The target is a quercetin dioxygenase-like cupin family protein from the Terrabacteria group.

Target sequence: MPHLNVRRIVTGHDSEGNAVIREDKTMETKVLGAEAEMVLAWTTAEFPSDNSDEFDGALREVRRVSPGGSVLQFVTMHPHTASKHHRTHSLDYGIVLEGHVTLQLDNGEETVCGPGDVVIQRGTIHTWRNDTDEPTKVAFILLDAKPVEIAGKVLEPEN

Starting nanobody, numbered sequentially like the target: QVQLVESGGGLVQAGGSLRLSCAASGRTSSIESMGWFRQAQGKEREFVATISSIGGSTYYTNSVKGRFTISRDDATNTVYLQMNSLKPEDTAIYYCAAIVADDWFSLVSESSYDYWGQGTQVTVSS

Predicted structure:
Amino acid sequence: MPHLNVRRIVTGHDSEGNAVIREDKTMETKVLGAEAEMVLAWTTAEFPSDNSDEFDGALREVRRVSPGGSVLQFVTMHPHTASKHHRTHSLDYGIVLEGHVTLQLDNGEETVCGPGDVVIQRGTIHTWRNDTDEPTKVAFILLDAKPVEIAGKVLEPEN
Amino acid sequence: QVQLVESGGGLVQAGGSLRLSCAASGRTSSIESMGWFRQAQGKEREFVATISSIGGSTYYTNSVKGRFTISRDDATNTVYLQMNSLKPEDTAIYYCAAIVADDWFSLVSESSYDYWGQGTQVTVSS
Repeated sequence: MPHLNVRRIVTGHDSEGNAVIREDKTMETKVLGAEAEMVLAWTTAEFPSDNSDEFDGALREVRRVSPGGSVLQFVTMHPHTASKHHRTHSLDYGIVLEGHVTLQLDNGEETVCGPGDVVIQRGTIHTWRNDTDEPTKVAFILLDAKPVEIAGKVLEPEN
Repeated sequence: QVQLVESGGGLVQAGGSLRLSCAASGRTSSIESMGWFRQAQGKEREFVATISSIGGSTYYTNSVKGRFTISRDDATNTVYLQMNSLKPEDTAIYYCAAIVADDWFSLVSESSYDYWGQGTQVTVSS
């Protein structure tokens, strides 16, 4: 059984404008090989968001970044796993919910993050590693962002 | 395409030392991690040690921790396994392996390793 259990509560409005709960369910997990589990909880496709739209944001086809919008996802990393070293054109908030994860950047720059810690990922190339013997659970919010330019050079996704 | 070539195996007395080498060639820039697995006669292949290409982070299976050291020479794309205080239980074929996966990967699961060497025999006599 997956270890990632995400109860998603989505609010909305009835035809009279009253605030209501539209959906309250445990989300289906996506197993990312033997190494991780993920829940896509929501996406938006524009900013400011359109809260009159009845579309379930978790059904939007999104690769990594939602153009013009946002992504909310939850990831459980199994012990001794790592992500591919890469960059996305996004502003990411990574909030550690359980366990410890190592954020690794360039030139050996890294830090260990534990429960309650927040990472603000500003388009930096990185790896997430679980160097521990316990699962790690992280919430990620990715906001579409302009590519980073340094000295006139656009920093591209990892090749 | 990555090619891995091991060397340095052989016969050694218990308590001795041996250094294995694994030279990588081909598309080596795509390697996320390189490591060593071993397979004793009649047993399943097991994880020994791994080293990340960026940052040089290492991890070891418990039975070799403190006795084996994995290291990397970036200039030659070669990974080494220094094996000290060898025991007869360390007798096995040692395989070099590399991860080039595009997604999440396990550092300890052989299924995450995309390329493998032919193996080199290490025999530790009592």

Every structure and outcome here is a computed prediction, and none comes from measuring affinity.

The first trial is L107R, in the binder's CDR3. Leu107 rests against the target's His80, and their backbones share a hydrogen bond. If L107R is applied to the binder, predicted binding goes up. Arg107 keeps the backbone bond, forms a salt bridge with target Asp131 and lies against Arg129, as binder Ser57 now does too. The salt bridge and packing probably outweigh the repulsion between the arginines. This becomes the best design so far.

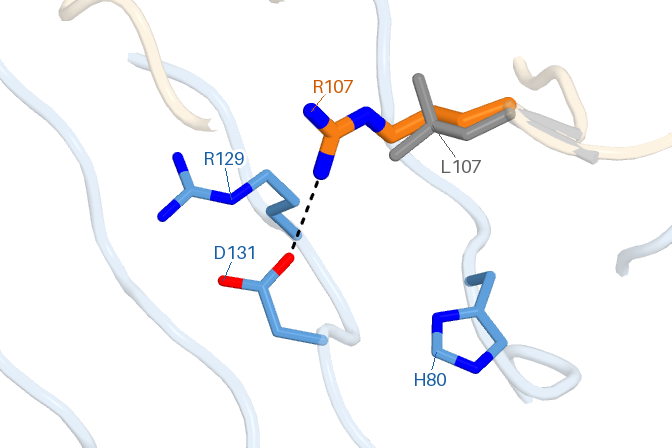
L107R beside target His80, Arg129 and Asp131, with the old side chain gray, the new one orange and target residues blue. Only one of the repeated predictions is pictured each time, with dashes for its possible hydrogen bonds; some don't hold up in repeat predictions, and the text doesn't count them.

Next comes D102W+W104T+F105R, all in CDR3. Asp102 has a backbone hydrogen bond with target Arg64. Trp104 nestles among the target's Leu32, Ala36, Val75, Met77, Ala82, Ser83 and Trp128, while Phe105 pairs backbones with Ala82 and leans on Ala82 and Ser83. If these mutations are engineered in, the target is expected to find the binder a far looser partner. No reliable pose emerges. Putting polar side chains on a largely nonpolar patch is a plausible cause, though the three effects cannot be separated.

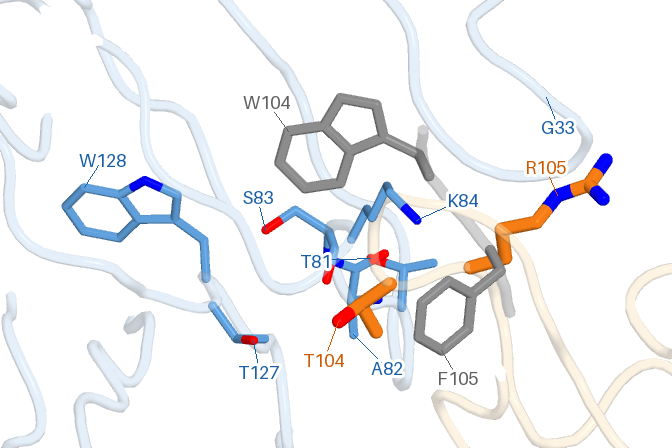
W104T and F105R laid onto the earlier pose, near target Ala82, Ser83, Lys84 and Trp128.

W104M changes only the tryptophan in that patch. Modelled binding by this variant trails far behind the best design so far, and its placement is uncertain. Methionine is hydrophobic but slimmer and more flexible, and with these neighboring binder residues it may not hold the loop in place. Trp104 stays.

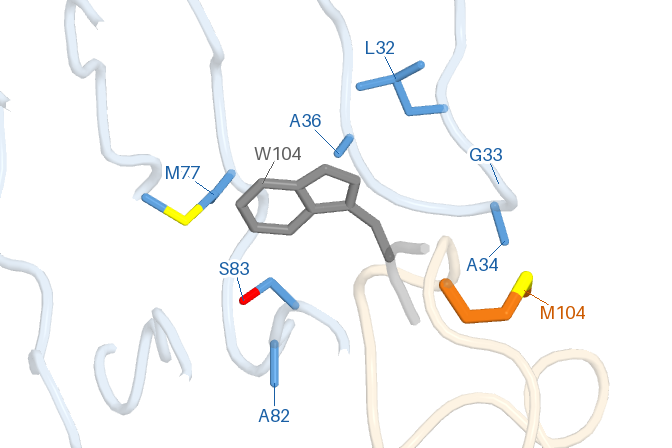
W104M laid onto the earlier pose, among target Leu32, Ala36, Met77 and Ala82.

E32Q+I54L+R107L spans all three CDRs. Binder Glu32 forms a salt bridge with target Lys84 and a hydrogen bond to the His85 backbone. Ile54 touches His85 and bonds through its backbone to Gln104, and Arg107 pairs with Asp131. According to the prediction, this variant binds worse than the best design so far. Leu54 adds packing on target Gln104 and Leu105, but both salt bridges vanish and binder Trp104 loses touch with Trp128. Undoing the first trial's gain probably explains at least part of the drop.

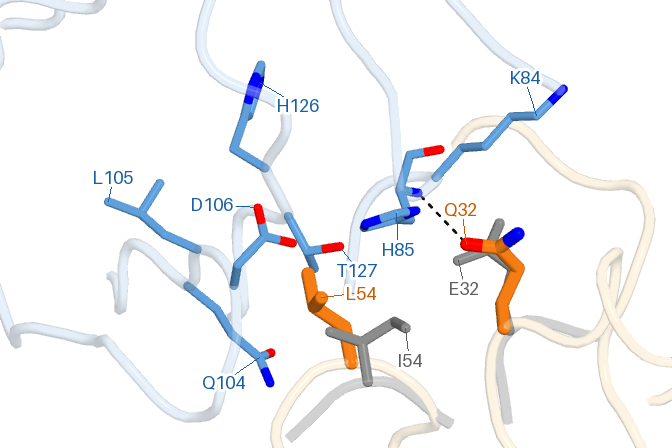
I54L and E32Q near target Lys84, His85, Gln104 and Leu105.

V108I enlarges a CDR3 valine that sits against target His80. Here is what it does in the model: it leaves affinity about the same. Ile108 touches the same histidine, so the extra carbon apparently finds nothing useful to do. Val108 is kept.

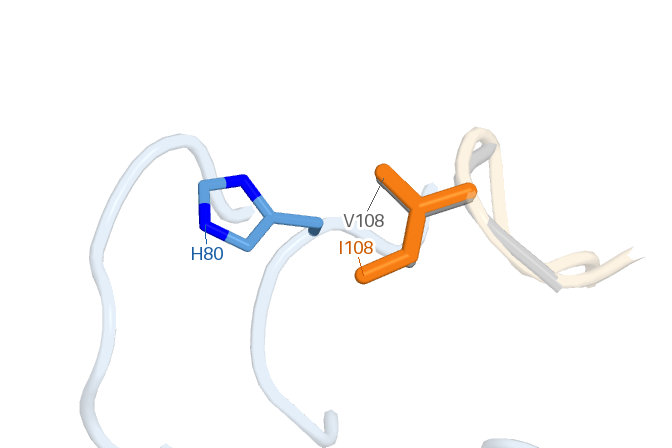
V108I beside target His80.

In S29D+S57R+F105Q, CDR1's Ser29 only grazes target Asn159, CDR2's Ser57 hydrogen-bonds to Arg129 and rests on it, and Phe105 covers Ala82 and Ser83. If this set is applied, predicted binding falls steeply, with no dependable pose. Arg57 would put another positive charge by Arg129, and Gln105 gives up an aromatic ring. Either could be responsible.

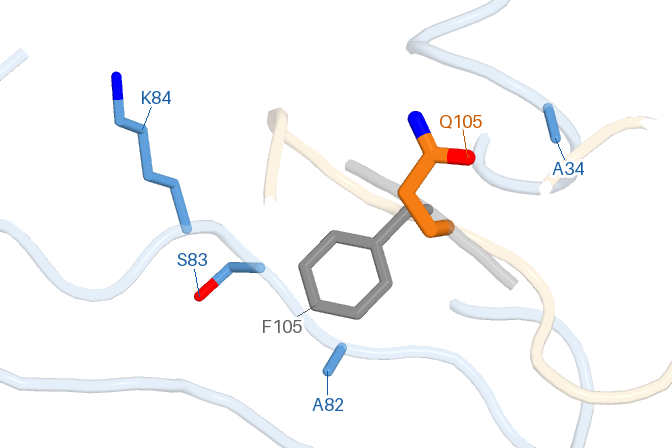
F105Q near target Ala34, Ala82, Ser83 and Lys84.

D103G removes the side chain of a CDR3 residue that pairs backbones with target Lys84. With it engineered in, the target is expected to find the binder an essentially unchanged partner. Gly103 keeps the pairing, although binder Ser57 loses its hydrogen bond to Arg129. The backbone seems to be what matters at 103. The best design so far is unchanged.

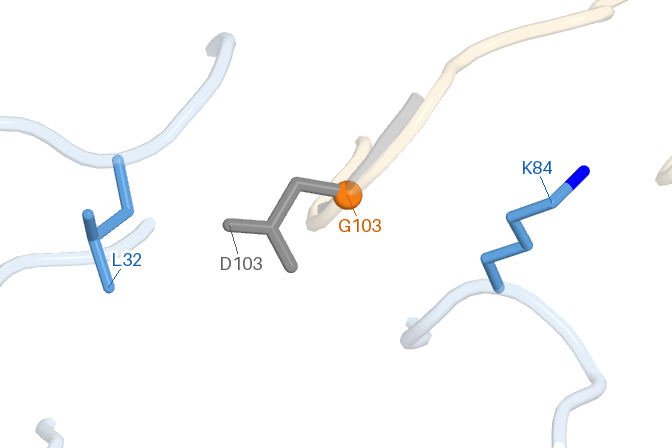
D103G near target Leu32 and Lys84.

Y59K replaces a CDR2 tyrosine that both hydrogen-bonds to target His80 and packs against it. Computed binding by the Y59K variant falls far short of the best design so far, and the model cannot settle on a pose. A flexible, charged lysine is probably a poor substitute for a flat ring and its hydroxyl, so Tyr59 remains.

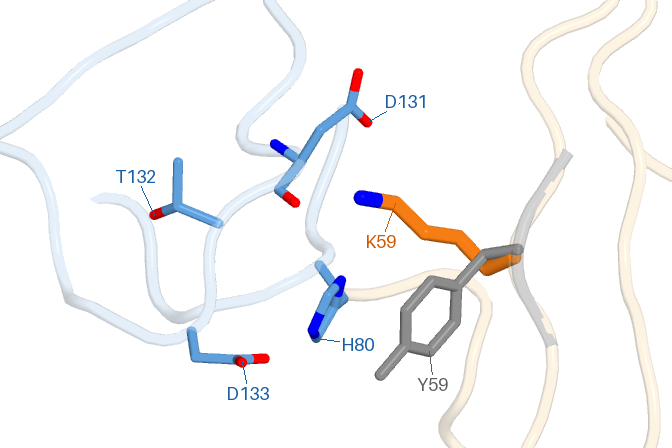
Y59K laid onto the earlier pose, near target His80, Asp131 and Asp133.

I54F alters the CDR2 isoleucine that touches target His85 and bonds through its backbone to Gln104. According to the prediction, this variant binds better than the best design so far. Phe54 has the same partners, so the contacts alone do not explain the gain, though a ring may fit the histidine more snugly. I54F is carried forward alongside L107R.

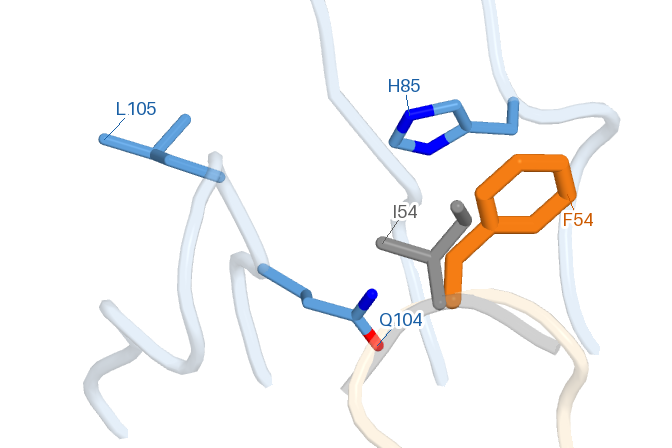
I54F beside target His85, Gln104 and Leu105.

S111P changes a CDR3 serine that has no lasting contact with the target. Here is its predicted effect: it lowers affinity sharply, leaving no trustworthy pose. No lost side-chain contact accounts for this. Proline restricts the backbone and lacks an amide hydrogen, so it may distort the binding loop. Ser111 stays.

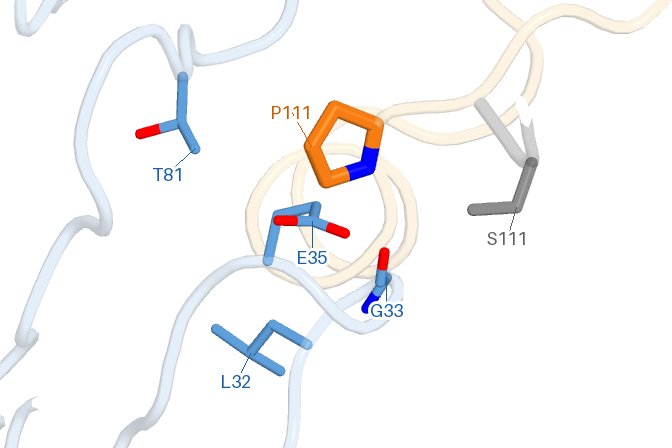
S111P laid onto the earlier pose, near target Leu32, Glu35 and Thr81.

D103G+W104M+F105Y rewrites a stretch of CDR3 in which Asp103 pairs with the target's Lys84 backbone, Trp104 fills the nonpolar patch and Phe105 lies along Ala82 and Ser83. If all three are applied, predicted binding goes up. Gly103 and Tyr105 preserve the backbone pairing, and Tyr105 packs as the phenylalanine did. Met104 touches Leu32, Ala36, Met77, Ala82 and Ser83 but misses Val75 and Trp128, while binder Glu32 gains packing on His85.

Earlier, D103G alone made little difference and W104M alone did far worse. Glycine's flexibility or the new tyrosine may help methionine settle, but Phe54 has also arrived since then, so no single mutation earns the credit. All three join the best design so far.

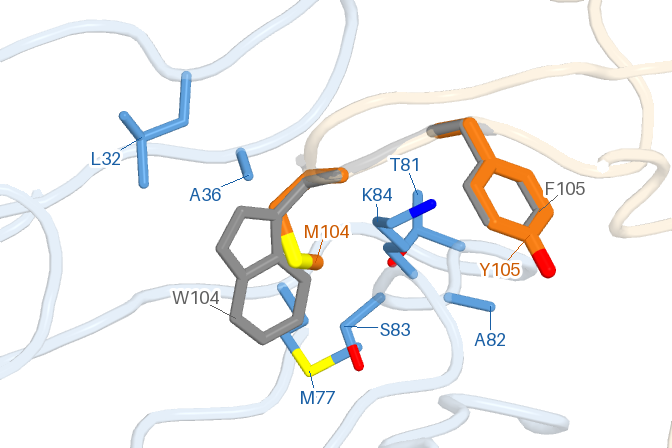
W104M and F105Y among target Leu32, Ala36, Met77, Ala82 and Ser83.

S106M lengthens a CDR3 serine that only brushes target Glu35, His80 and Thr81. With S106M engineered in, the target is expected to find the binder a much looser partner, and no convincing pose is found. Position 106 lies between residues that pair with the target's backbone, where a long side chain may have no room. Ser106 is retained.

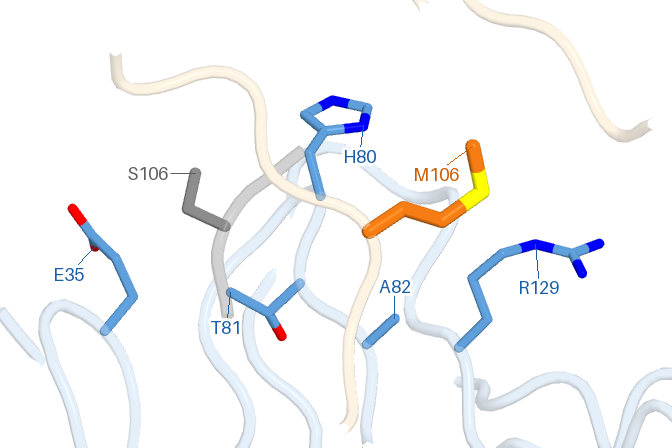
S106M laid onto the earlier pose, near target Glu35, His80 and Thr81.

R107K swaps one positive residue for another. Binder Arg107 currently packs on target His80 and Arg129, bonds to the His80 backbone and pairs with Asp131. Modelled binding by the R107K variant trails the best design so far. Lys107 keeps the salt bridge and the His80 contacts but no longer packs on Arg129, whose like charge remains close, and binder Ser57 loses its hydrogen bond. Arginine's flat guanidinium group probably offers packing that charge alone cannot replace.

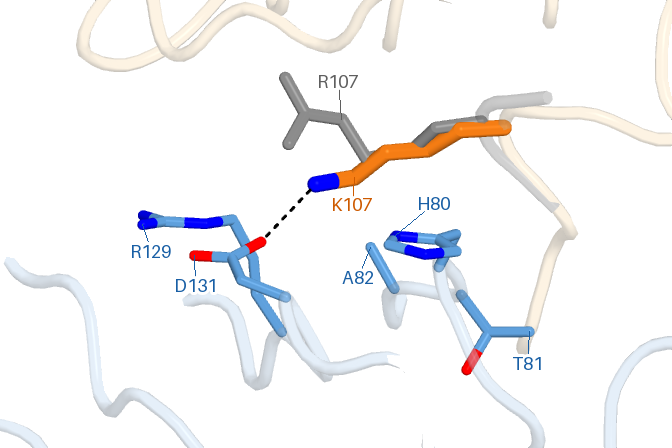
R107K near target His80, Arg129 and Asp131.

R107D reverses the charge of the same arginine, between target Arg129 and Asp131. According to the prediction, this variant binds far worse than the best design so far and has no credible pose. Although aspartate might attract Arg129, it is likely too short to reproduce the packing and would repel Asp131. Arg107 stays.

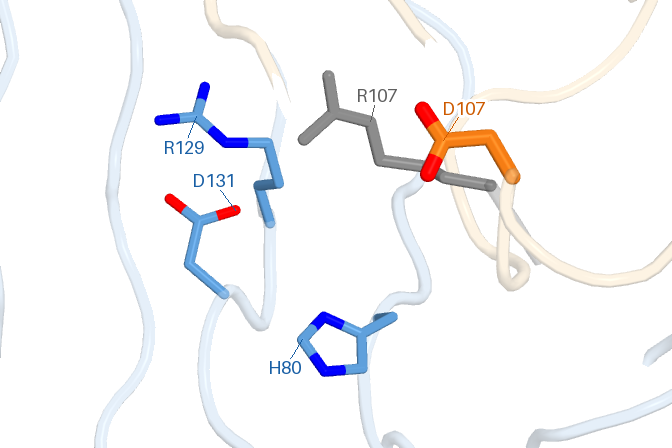
R107D laid onto the earlier pose, near target His80, Arg129 and Asp131.

In G55Y+Y59F+D102N, CDR2's Gly55 skims target Gln104 and Gly108, Tyr59 hydrogen-bonds to His80, and Asp102 has a salt bridge with Arg63 and a backbone bond with Arg64. Here is what the combination does in the model: it lowers affinity greatly. Tyr55 packs on target Asp106, Asn107 and Gly108 and hydrogen-bonds to Asp106 and the Asn107 backbone. However, Phe59 packs without its hydrogen bond, Asn102 loses both arginines and merely grazes Lys84, and binder Ser57 and Arg107 stop packing on Arg129. These losses seem to outweigh the new contacts, and the set is dropped.

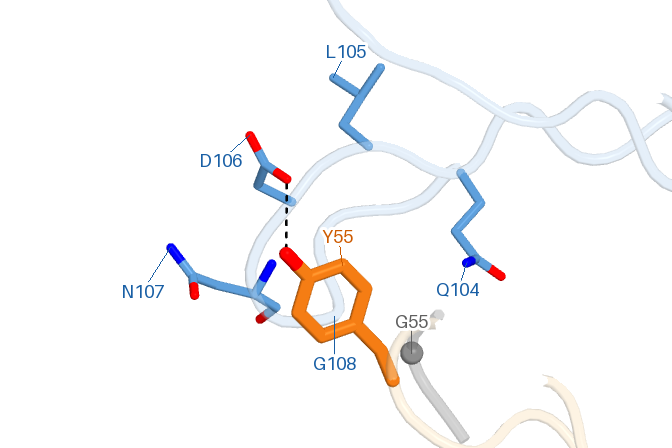
G55Y beside target Gln104, Asp106, Asn107 and Gly108.

The best design overall carries I54F+D103G+W104M+F105Y+L107R. It is predicted to bind far better than the starting nanobody, with a confidently modelled interface.

Final sequence: QVQLVESGGGLVQAGGSLRLSCAASGRTSSIESMGWFRQAQGKEREFVATISSFGGSTYYTNSVKGRFTISRDDATNTVYLQMNSLKPEDTAIYYCAAIVADGMYSRVSESSYDYWGQGTQVTVSS

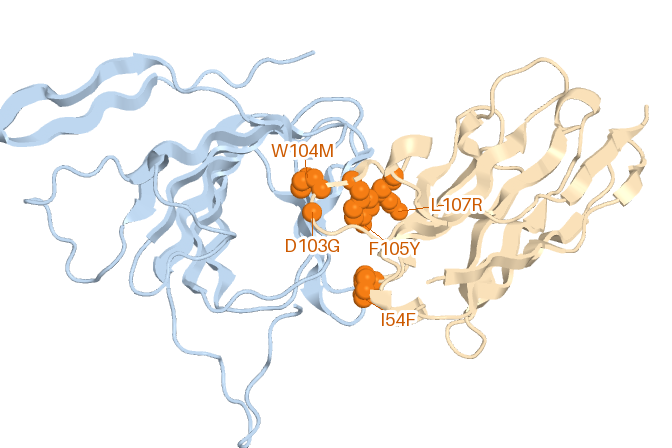
The whole final complex, with the target pale blue, the binder pale orange and side chains that differ from the start as orange spheres.

Against this target, the predictions favor a CDR3 whose backbone pairs with Lys84, Ala82 and His80 through binder positions 103, 105 and 107. Position 103 can do without a side chain. Position 104 suits a hydrophobic residue facing target Leu32, Ala36 and Met77: tryptophan, or methionine in the company of Phe54, Gly103 and Tyr105. An aromatic ring suits 105, and arginine fares best at 107, where it reaches both Asp131 and Arg129. Valine and isoleucine serve about equally at 108.

Around that core, the predictions favor binder Phe54 against target His85 and Tyr59 against His80. Binder Glu32, Ser57 and Asp102, near target Lys84, Arg129 and Arg63 respectively, look worth keeping, although they were changed only in combinations. The predictions argue against lysine at 59, bulk at 106, a negative charge at 107, proline at 111 and, less certainly, trading the nonpolar side chains at 104 and 105 for polar ones.